A tryptophan, the bulkiest residue of the site, lay on a strand of the target, FMN reductase (NADH) RutF. The site also took in short helices and a largely polar loop, against which a 64-residue minibinder was modelled. All structures and binding effects here were computed, and experiments might show otherwise.

Target sequence: MNLTSDFRNAMAQLGSAITIITTDGPAGRFGFTASAVCSVTDSPPTLLVCMNRSSFAHAKFKENGVLCVNVLSGQHQNLSAIFANSQLRSEERFLHEQWLTLETGSPVLATAVASVDCTLSTSHEVGSHSVFYCEVRQIRHHQAGDGLVWFNRQFHTLSAQPYR

Starting binder: SKTFYDKLDEALRKKGYPTKNRKILKMSLDLNPDGTATYHLTVSVEKDGKPVEVATDVTLPLQQ

Co-folded model of the target and the binder:
Amino acid sequence: MNLTSDFRNAMAQLGSAITIITTDGPAGRFGFTASAVCSVTDSPPTLLVCMNRSSFAHAKFKENGVLCVNVLSGQHQNLSAIFANSQLRSEERFLHEQWLTLETGSPVLATAVASVDCTLSTSHEVGSHSVFYCEVRQIRHHQAGDGLVWFNRQFHTLSAQPYR
Amino acid sequence: SKTFYDKLDEALRKKGYPTKNRKILKMSLDLNPDGTATYHLTVSVEKDGKPVEVATDVTLPLQQ
């Protein structure tokens, strides 16, 4: 039995919202698809993001010191696949969608369900990853009819219907 | 990385186009039932000193 394998299998059953996390600044513009995002507190509004310390993204986000969490709807399934493709350079990732900015200059997906624009505050290392604590600076909402979720290693669309 | 851009260059050469100074102008994608994604690309390439737009596709595993 392998605890690491069991852990990955268990986490695959924990349904997670899909986001595109973006940054821009001295290290340049970058973005990637992620689900390791969690609300920490609303007093003051704070979230966390987990990033592999060996990833190309980690260094860029740390140097820029800002990020935006773009919450995706079901219409963004193809976009999420683009931002998850490690072979694509930044400039190709950002083609075709309308990208705005808020306070930090991090790219904001115009059609995102919500965009949470943040400055990085503190971080902690846990094994292979950093946990970045992010102070929320500005939020933009866009009306969407559903959300995009990762569950059982597959994309799922959840309707925003008011009834079960 | 090499796999996506290498496949793009191969697709361009197969259609008889050079790969010099290529630039992707448009990109969309279809998710295929077999777990791959097909990228539909409009690419600018330099041919005889002038830019030419070429439509081509690249297919890659979705989860790679």

Residues numbered up to 64 are the binder's unless marked otherwise, and higher numbers are the target's. Each variant was made from and compared with the template, the best design up to that point.

## Variant 1: helix and first strand

F4M/M27S gave much lower predicted affinity, and no reliable pose. Phe4, in the binder's helix, had rested on Gln87 and Leu88, while Met27, in the first strand, lay against Ile82, Leu88 and Glu92. Serine was probably too small and polar to cover that largely hydrophobic patch.

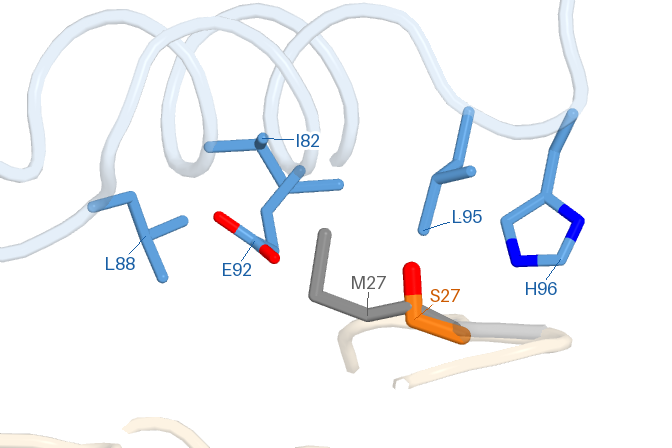
M27S overlaid on the template's pose near Ile82, Leu88 and Glu92, with the old side chain gray, the new one orange and target residues blue. Dashes in these pictures mark polar contacts in a single prediction; the text goes by what most predictions agree on, which may be fewer bonds.

## Variant 2: near both termini

T3A/Q63V was predicted to be deleterious and could not be placed with confidence. Thr3 had only grazed Gln87, and Gln63 had no stable partner, so the contacts did not explain the loss.

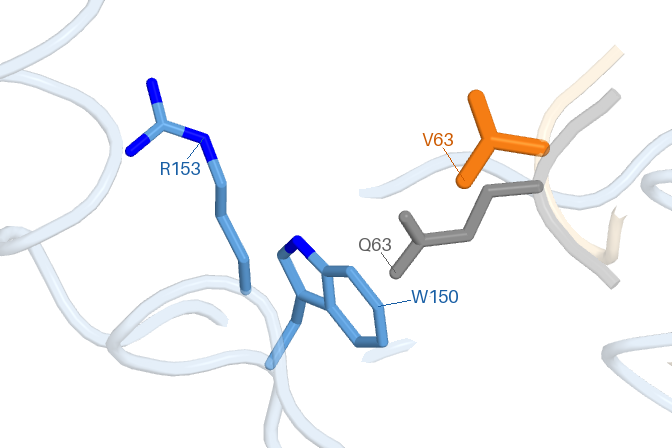
Q63V with the target's Trp150 and Arg153.

## Variant 3: two strand tyrosines

T3Q/L25Y/L31Y was expected to be a much weaker binder, with an uncertain pose. Leu25 had brushed Leu95 and His96, and Leu31 had leaned on Gln77. Two tyrosine rings may have crowded the first strand.

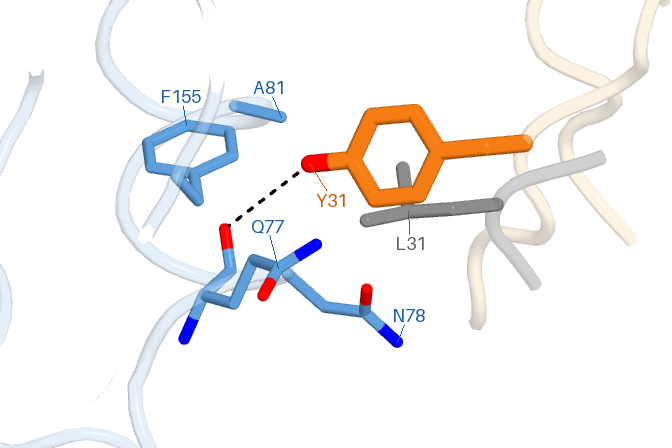
L31Y with the target's Gln77, Asn78 and Phe155.

## Variant 4: second strand and tail

With Y39F/Q64L, predicted affinity was lower and the pose unresolved. Tyr39, in the second strand, had hydrogen-bonded to Asn85, plausibly through the hydroxyl that phenylalanine lacks. Gln64 had no steady contact to lose.

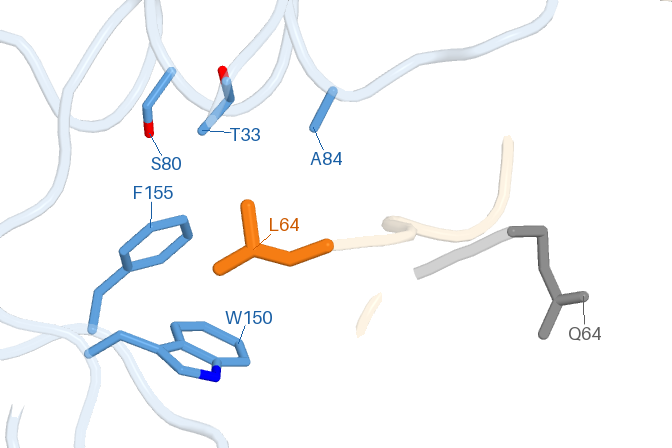
Q64L overlaid on the template's pose near the target's Ala84, Trp150 and Phe155.

## Variant 5: first and third strands

I24F/M27E/L60M was predicted to be deleterious, leaving no dependable pose. Ile24 had sat against Glu92 and Leu95, while Leu60 only skimmed the target. Glu27 would have brought a negative charge to hydrophobic Ile82 and Leu88 and acidic Glu92, a likely mismatch.

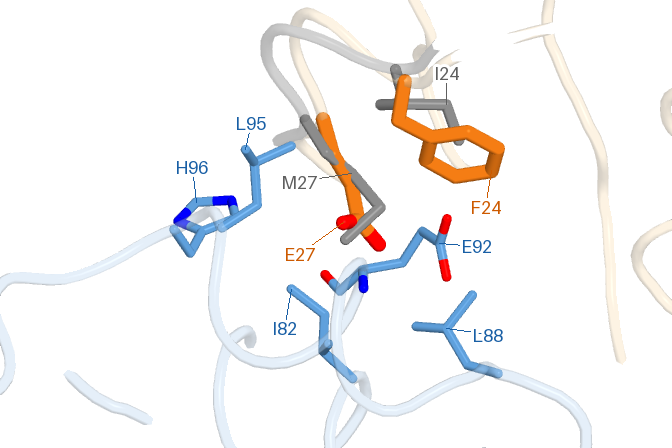
M27E and I24F with the target's Ile82, Leu88, Glu92 and Leu95.

## Variant 6: positions 3, 5 and 60

T3S/Y5W/L60T raised predicted affinity and became the template. Tyr5, in the helix, had hydrogen-bonded to Glu92 and the Arg89 backbone. Trp5 still packed against both residues but bonded to the Gln87 backbone, presumably through its indole NH. Ser3 still grazed Gln87, Thr60 lost steady contact, and Arg22 no longer sat near the like-charged Arg89. Either the new bond or reduced repulsion could have helped.

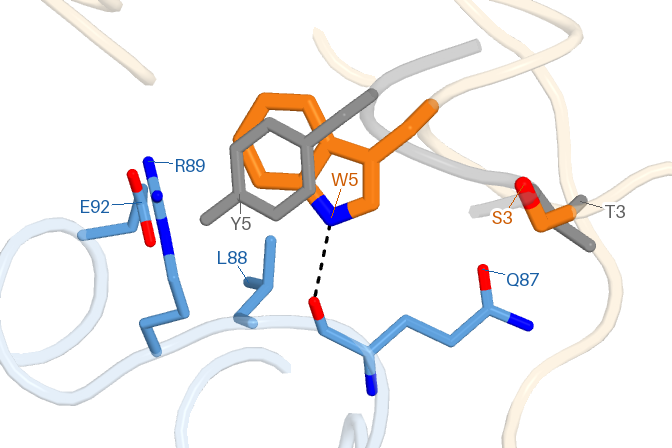
Y5W and T3S with the target's Gln87, Arg89 and Glu92.

## Variant 7: position 26 and the tail

K26M/L62F/Q63R was expected to be a far weaker binder. Met26 settled against His96, and Phe62 against Ala81 and Phe155, where their predecessors had made only glancing contacts. However, Arg63 gave up the packing that Gln63 made on Asn85 in this template, perhaps outweighing those gains.

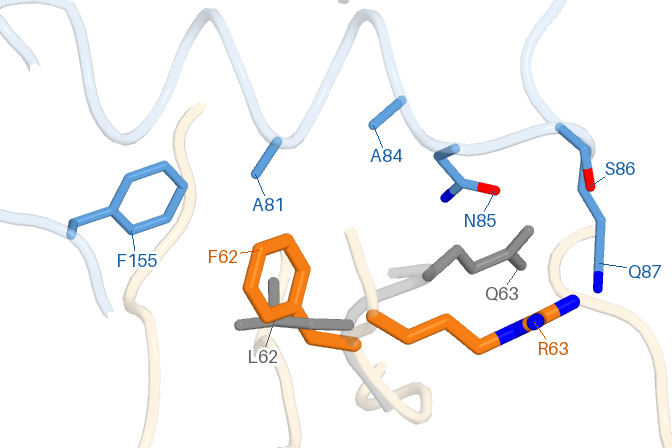
Q63R and L62F with the target's Ala81, Asn85 and Phe155.

## Variant 8: positions 3, 4 and 62

S3E/F4I/L62F was predicted to be strongly deleterious, and its placement was unreliable. Ser3 and Leu62 had been peripheral, but Phe4 had both packed on Gln87 and bonded to it through the backbone. Isoleucine, branched close to the backbone, may have disturbed that fit.

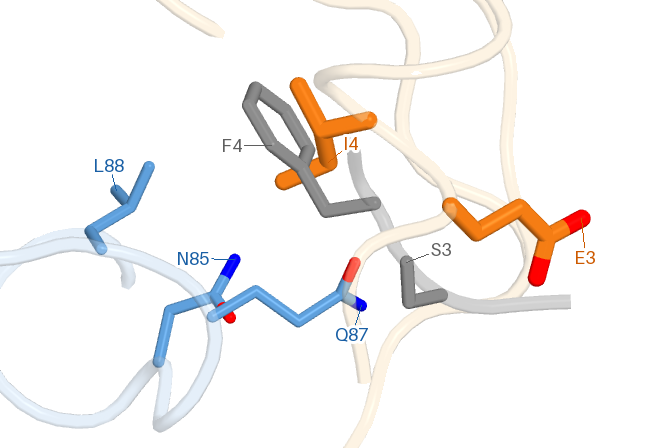
F4I and S3E with the target's Asn85, Gln87 and Leu88.

## Variant 9: helix and tail

Predicted affinity fell sharply with F4L/Q63E, and no clear pose emerged. Leucine may have lacked Phe4's reach across Gln87 and Leu88, while Glu63 charged a position that had lain against neutral Asn85.

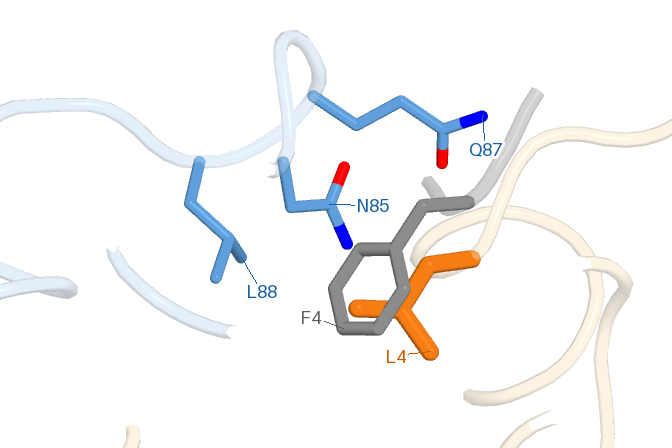
F4L with the target's Asn85, Gln87 and Leu88.

## Variant 10: positions 27 and 64

M27E/Q64L gave much lower predicted affinity, without a trustworthy pose. Gln64 now rested on Trp150, a surface leucine could plausibly suit. Replacing Met27 with an acid near Glu92 seemed the likelier problem, although both edits had appeared only in losing combinations.

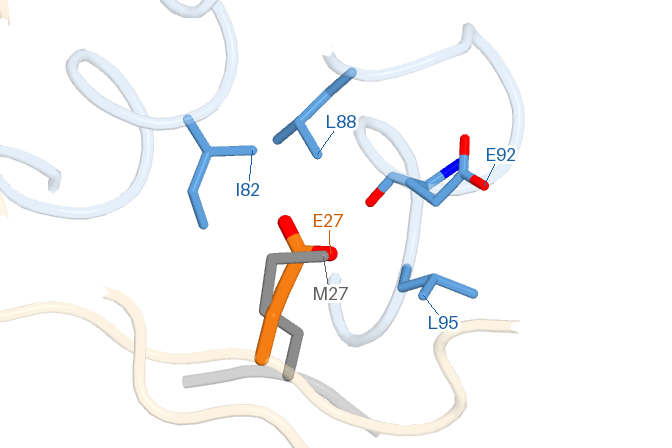
M27E with the target's Ile82, Leu88 and Glu92.

## Variant 11: three strand positions

K26G/L31H/Y39V was expected to be a much weaker binder, and its pose was undetermined. Valine could not reproduce Tyr39's bond to Asn85, histidine made Leu31's contact with Gln77 and Phe155 more polar, and glycine may have loosened the first strand.

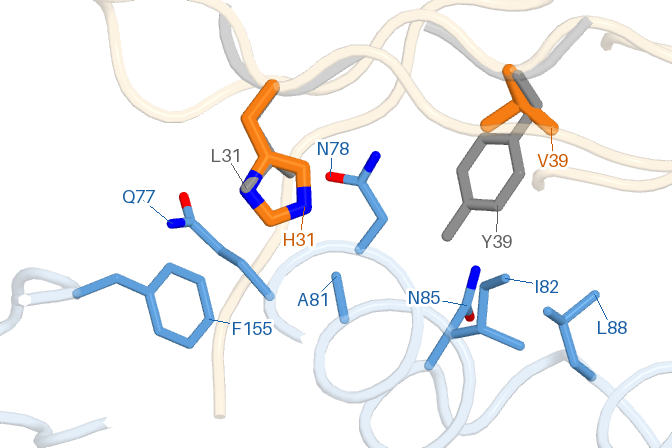
L31H and Y39V overlaid on the template's pose near the target's Gln77, Asn85 and Phe155.

## Variant 12: two amides

F4Q/L29N was predicted to be highly deleterious, with no settled pose. Leu29, in the first strand, had packed against Asn78 and Ile82, its backbone bonded to Asn78. Polar amides were probably poor substitutes for hydrophobic cover over Ile82 and Leu88.

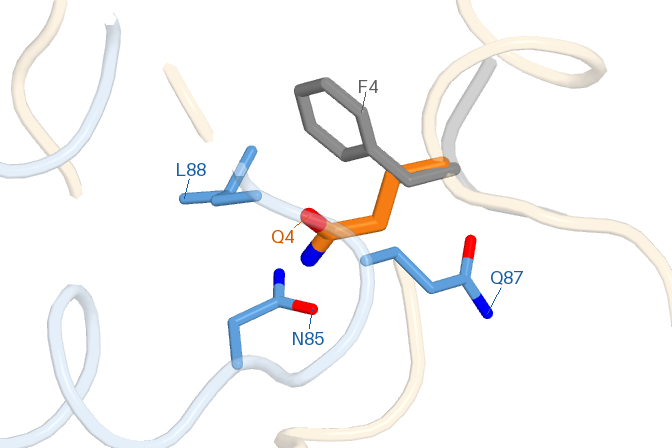
F4Q overlaid on the template's pose near the target's Gln87 and Leu88.

## Variant 13: positions 3 and 39

S3Q/Y39L lowered predicted affinity greatly and left the pose in doubt. Ser3 had little contact to lose, whereas leucine could not supply Tyr39's hydrogen bond to Asn85, the more obvious cost.

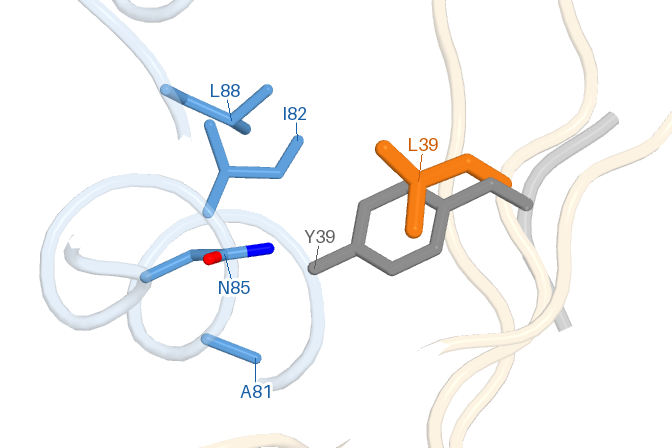
Y39L with the target's Ile82, Asn85 and Leu88.

## Variant 14: three hydrophobic exchanges

W5L/L29M/L31I was expected to be a weaker binder. Leu5 merely packed on Gln87, losing tryptophan's hydrogen bond and its contacts with Arg89 and Glu92. Met29 kept the old contacts and added Ala81, Ile31 traded Phe155 for Asn78, and Leu62 reached Phe155. Phe4 also lost its bond to Gln87 and Met27 its contact with Glu92, suggesting a looser hold on that side.

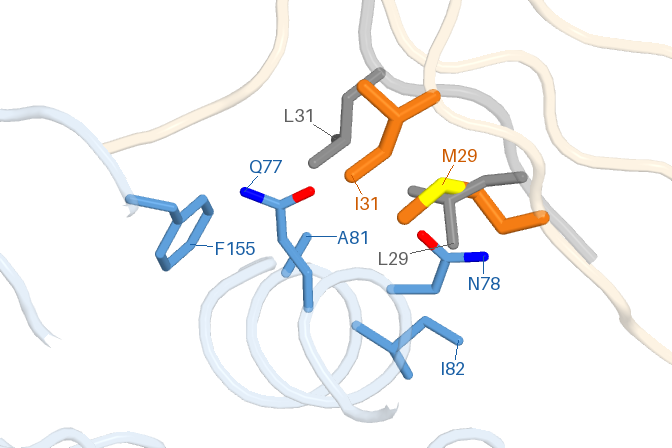
L29M and L31I with the target's Asn78, Ile82 and Phe155.

## Variant 15: positions 5, 26 and 27

Predicted affinity was lower for W5Y/K26E/M27L. Tyr5 exchanged the Gln87 bond for its original ones, and Arg22 again approached Arg89. Glu26 had no stable contact. Leu27 kept Ile82 and Leu88 and formed a backbone bond to His96, but missed Glu92; Tyr39 gained Leu88. The returning repulsion may have contributed.

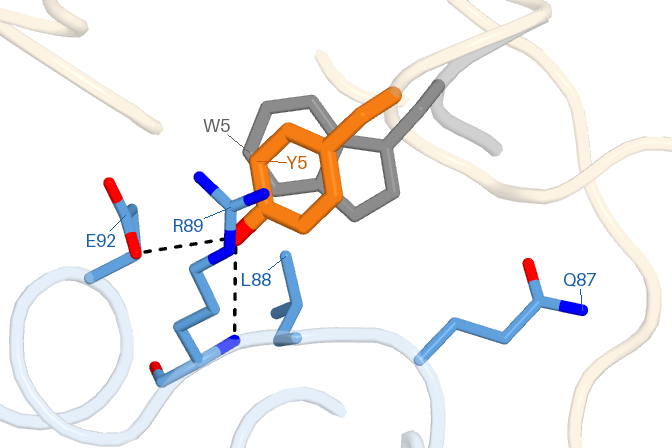
W5Y with the target's Gln87, Arg89 and Glu92.

## Variant 16: helix and second strand

F4L/Y39K was predicted to be severely deleterious and yielded no credible pose. Both rings facing the loop from Asn85 to Leu88 were gone. Lysine can donate hydrogen bonds, but its flexible, charged chain may have been a poor stand-in for tyrosine.

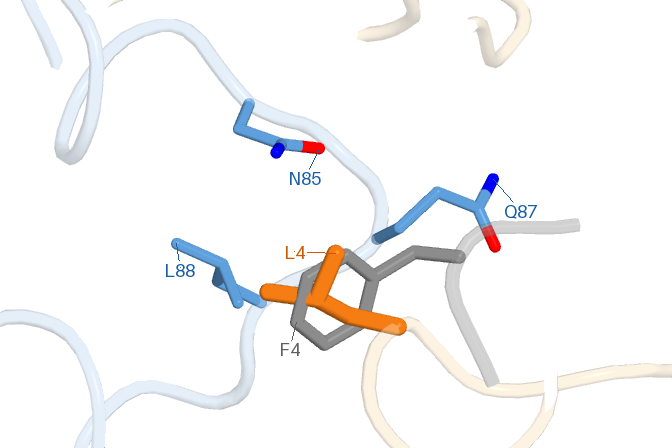
F4L with the target's Asn85, Gln87 and Leu88.

## Variant 17: two glutamines

S3Q/K26Q gave lower predicted affinity. Gln3 gained a backbone hydrogen bond to Gln87, and Gln26 packed on His96, so the contacts offered no explanation. The pose survived with Gln3, which pointed to Y39L as the greater liability in variant 13.

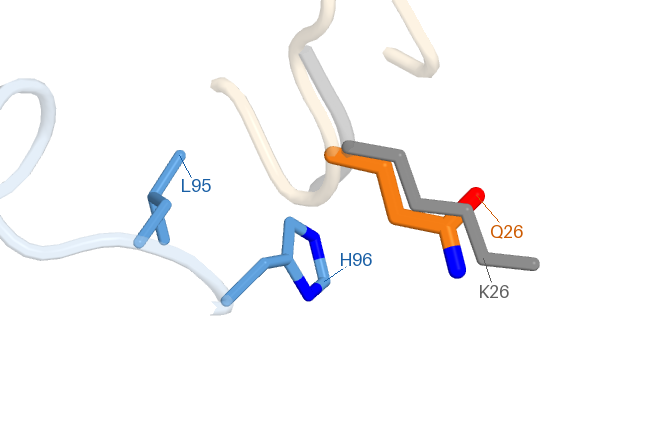
K26Q with the target's Leu95 and His96.

## Variant 18: two methionines

F4M/Q64M was expected to be a much stronger binder and became the template. Met4 preserved phenylalanine's backbone bond to Gln87 and its packing on Gln87 and Leu88. Met64 extended the tail's contact from Trp150 to Phe155 as well, and Tyr39 gained Leu88.

Methionine's flexible, sulfur-bearing chain suits aromatic surfaces, making position 64 a plausible source of the gain, though neither edit was tested alone. Met4's fit here also suggested that M27S had been the trouble in variant 1.

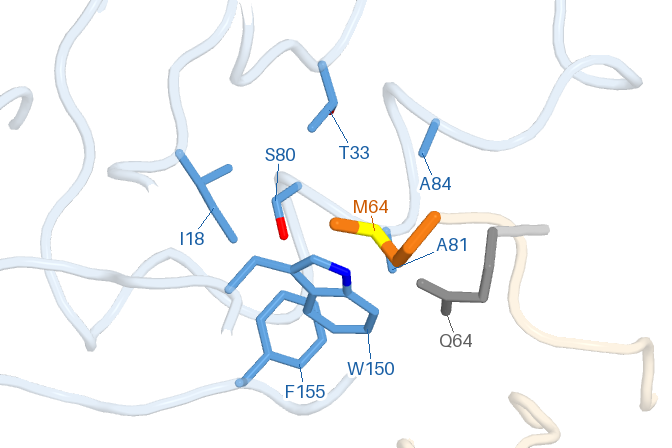
Q64M with the target's Ala84, Trp150 and Phe155.

## Variant 19: positions 23 and 63

K23E/Q63F gave far lower predicted affinity. Glu23 lost a faint contact with Glu91. In this template, Gln63 had packed on Asn85 and hydrogen-bonded to Ser86, including its backbone. Phe63 instead lay on Ala84, Trp150 and Phe155, while Met64 lost Trp150, Leu62 lost Ala81 and Tyr39 lost Leu88. The ring apparently competed with its neighbor while abandoning a polar anchor.

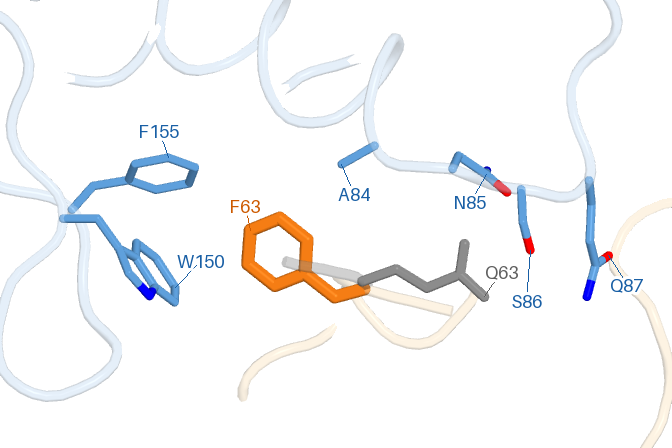
Q63F with the target's Asn85, Ser86, Trp150 and Phe155.

## The resulting design

Variant 18 was best overall, carrying T3S/F4M/Y5W/L60T/Q64M. Its interface was modelled with confidence, and its predicted affinity was much higher than the starting binder's.

Final binder: SKSMWDKLDEALRKKGYPTKNRKILKMSLDLNPDGTATYHLTVSVEKDGKPVEVATDVTTPLQM

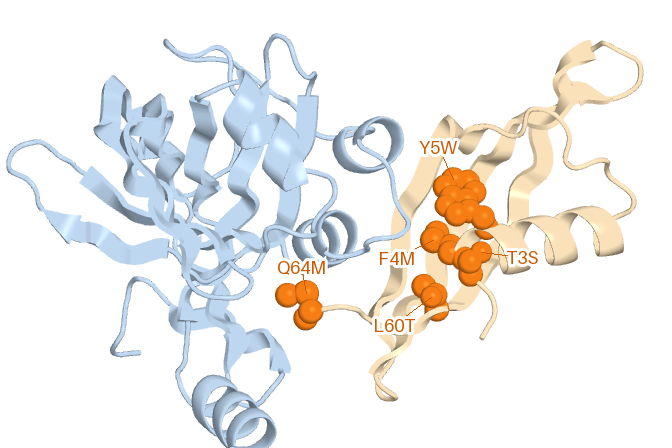
The final complex, with the target pale blue, the binder pale orange and side chains changed from the start as orange spheres.

## What the target favored

The predictions favored hydrophobic cover over Ile82 and Leu88 from Met4, Met27 and Leu29, with backbone bonds to Gln87, His96 and Asn78, respectively. Leu31 covered Gln77 and Phe155, and Met64 spanned Trp150 and Phe155. The target's polar loop was best served by hydrogen-bonding side chains: Tyr39 for Asn85, Gln63 for Ser86 and Trp5 for the Gln87 backbone.

The models argued against serine or glutamate at 27, branched or polar residues at 4, and replacing Tyr39 or Gln63. Because edits always came in groups, these preferences remained inferences. Extra contacts alone did not ensure higher predicted affinity, particularly when they came at the expense of existing anchors.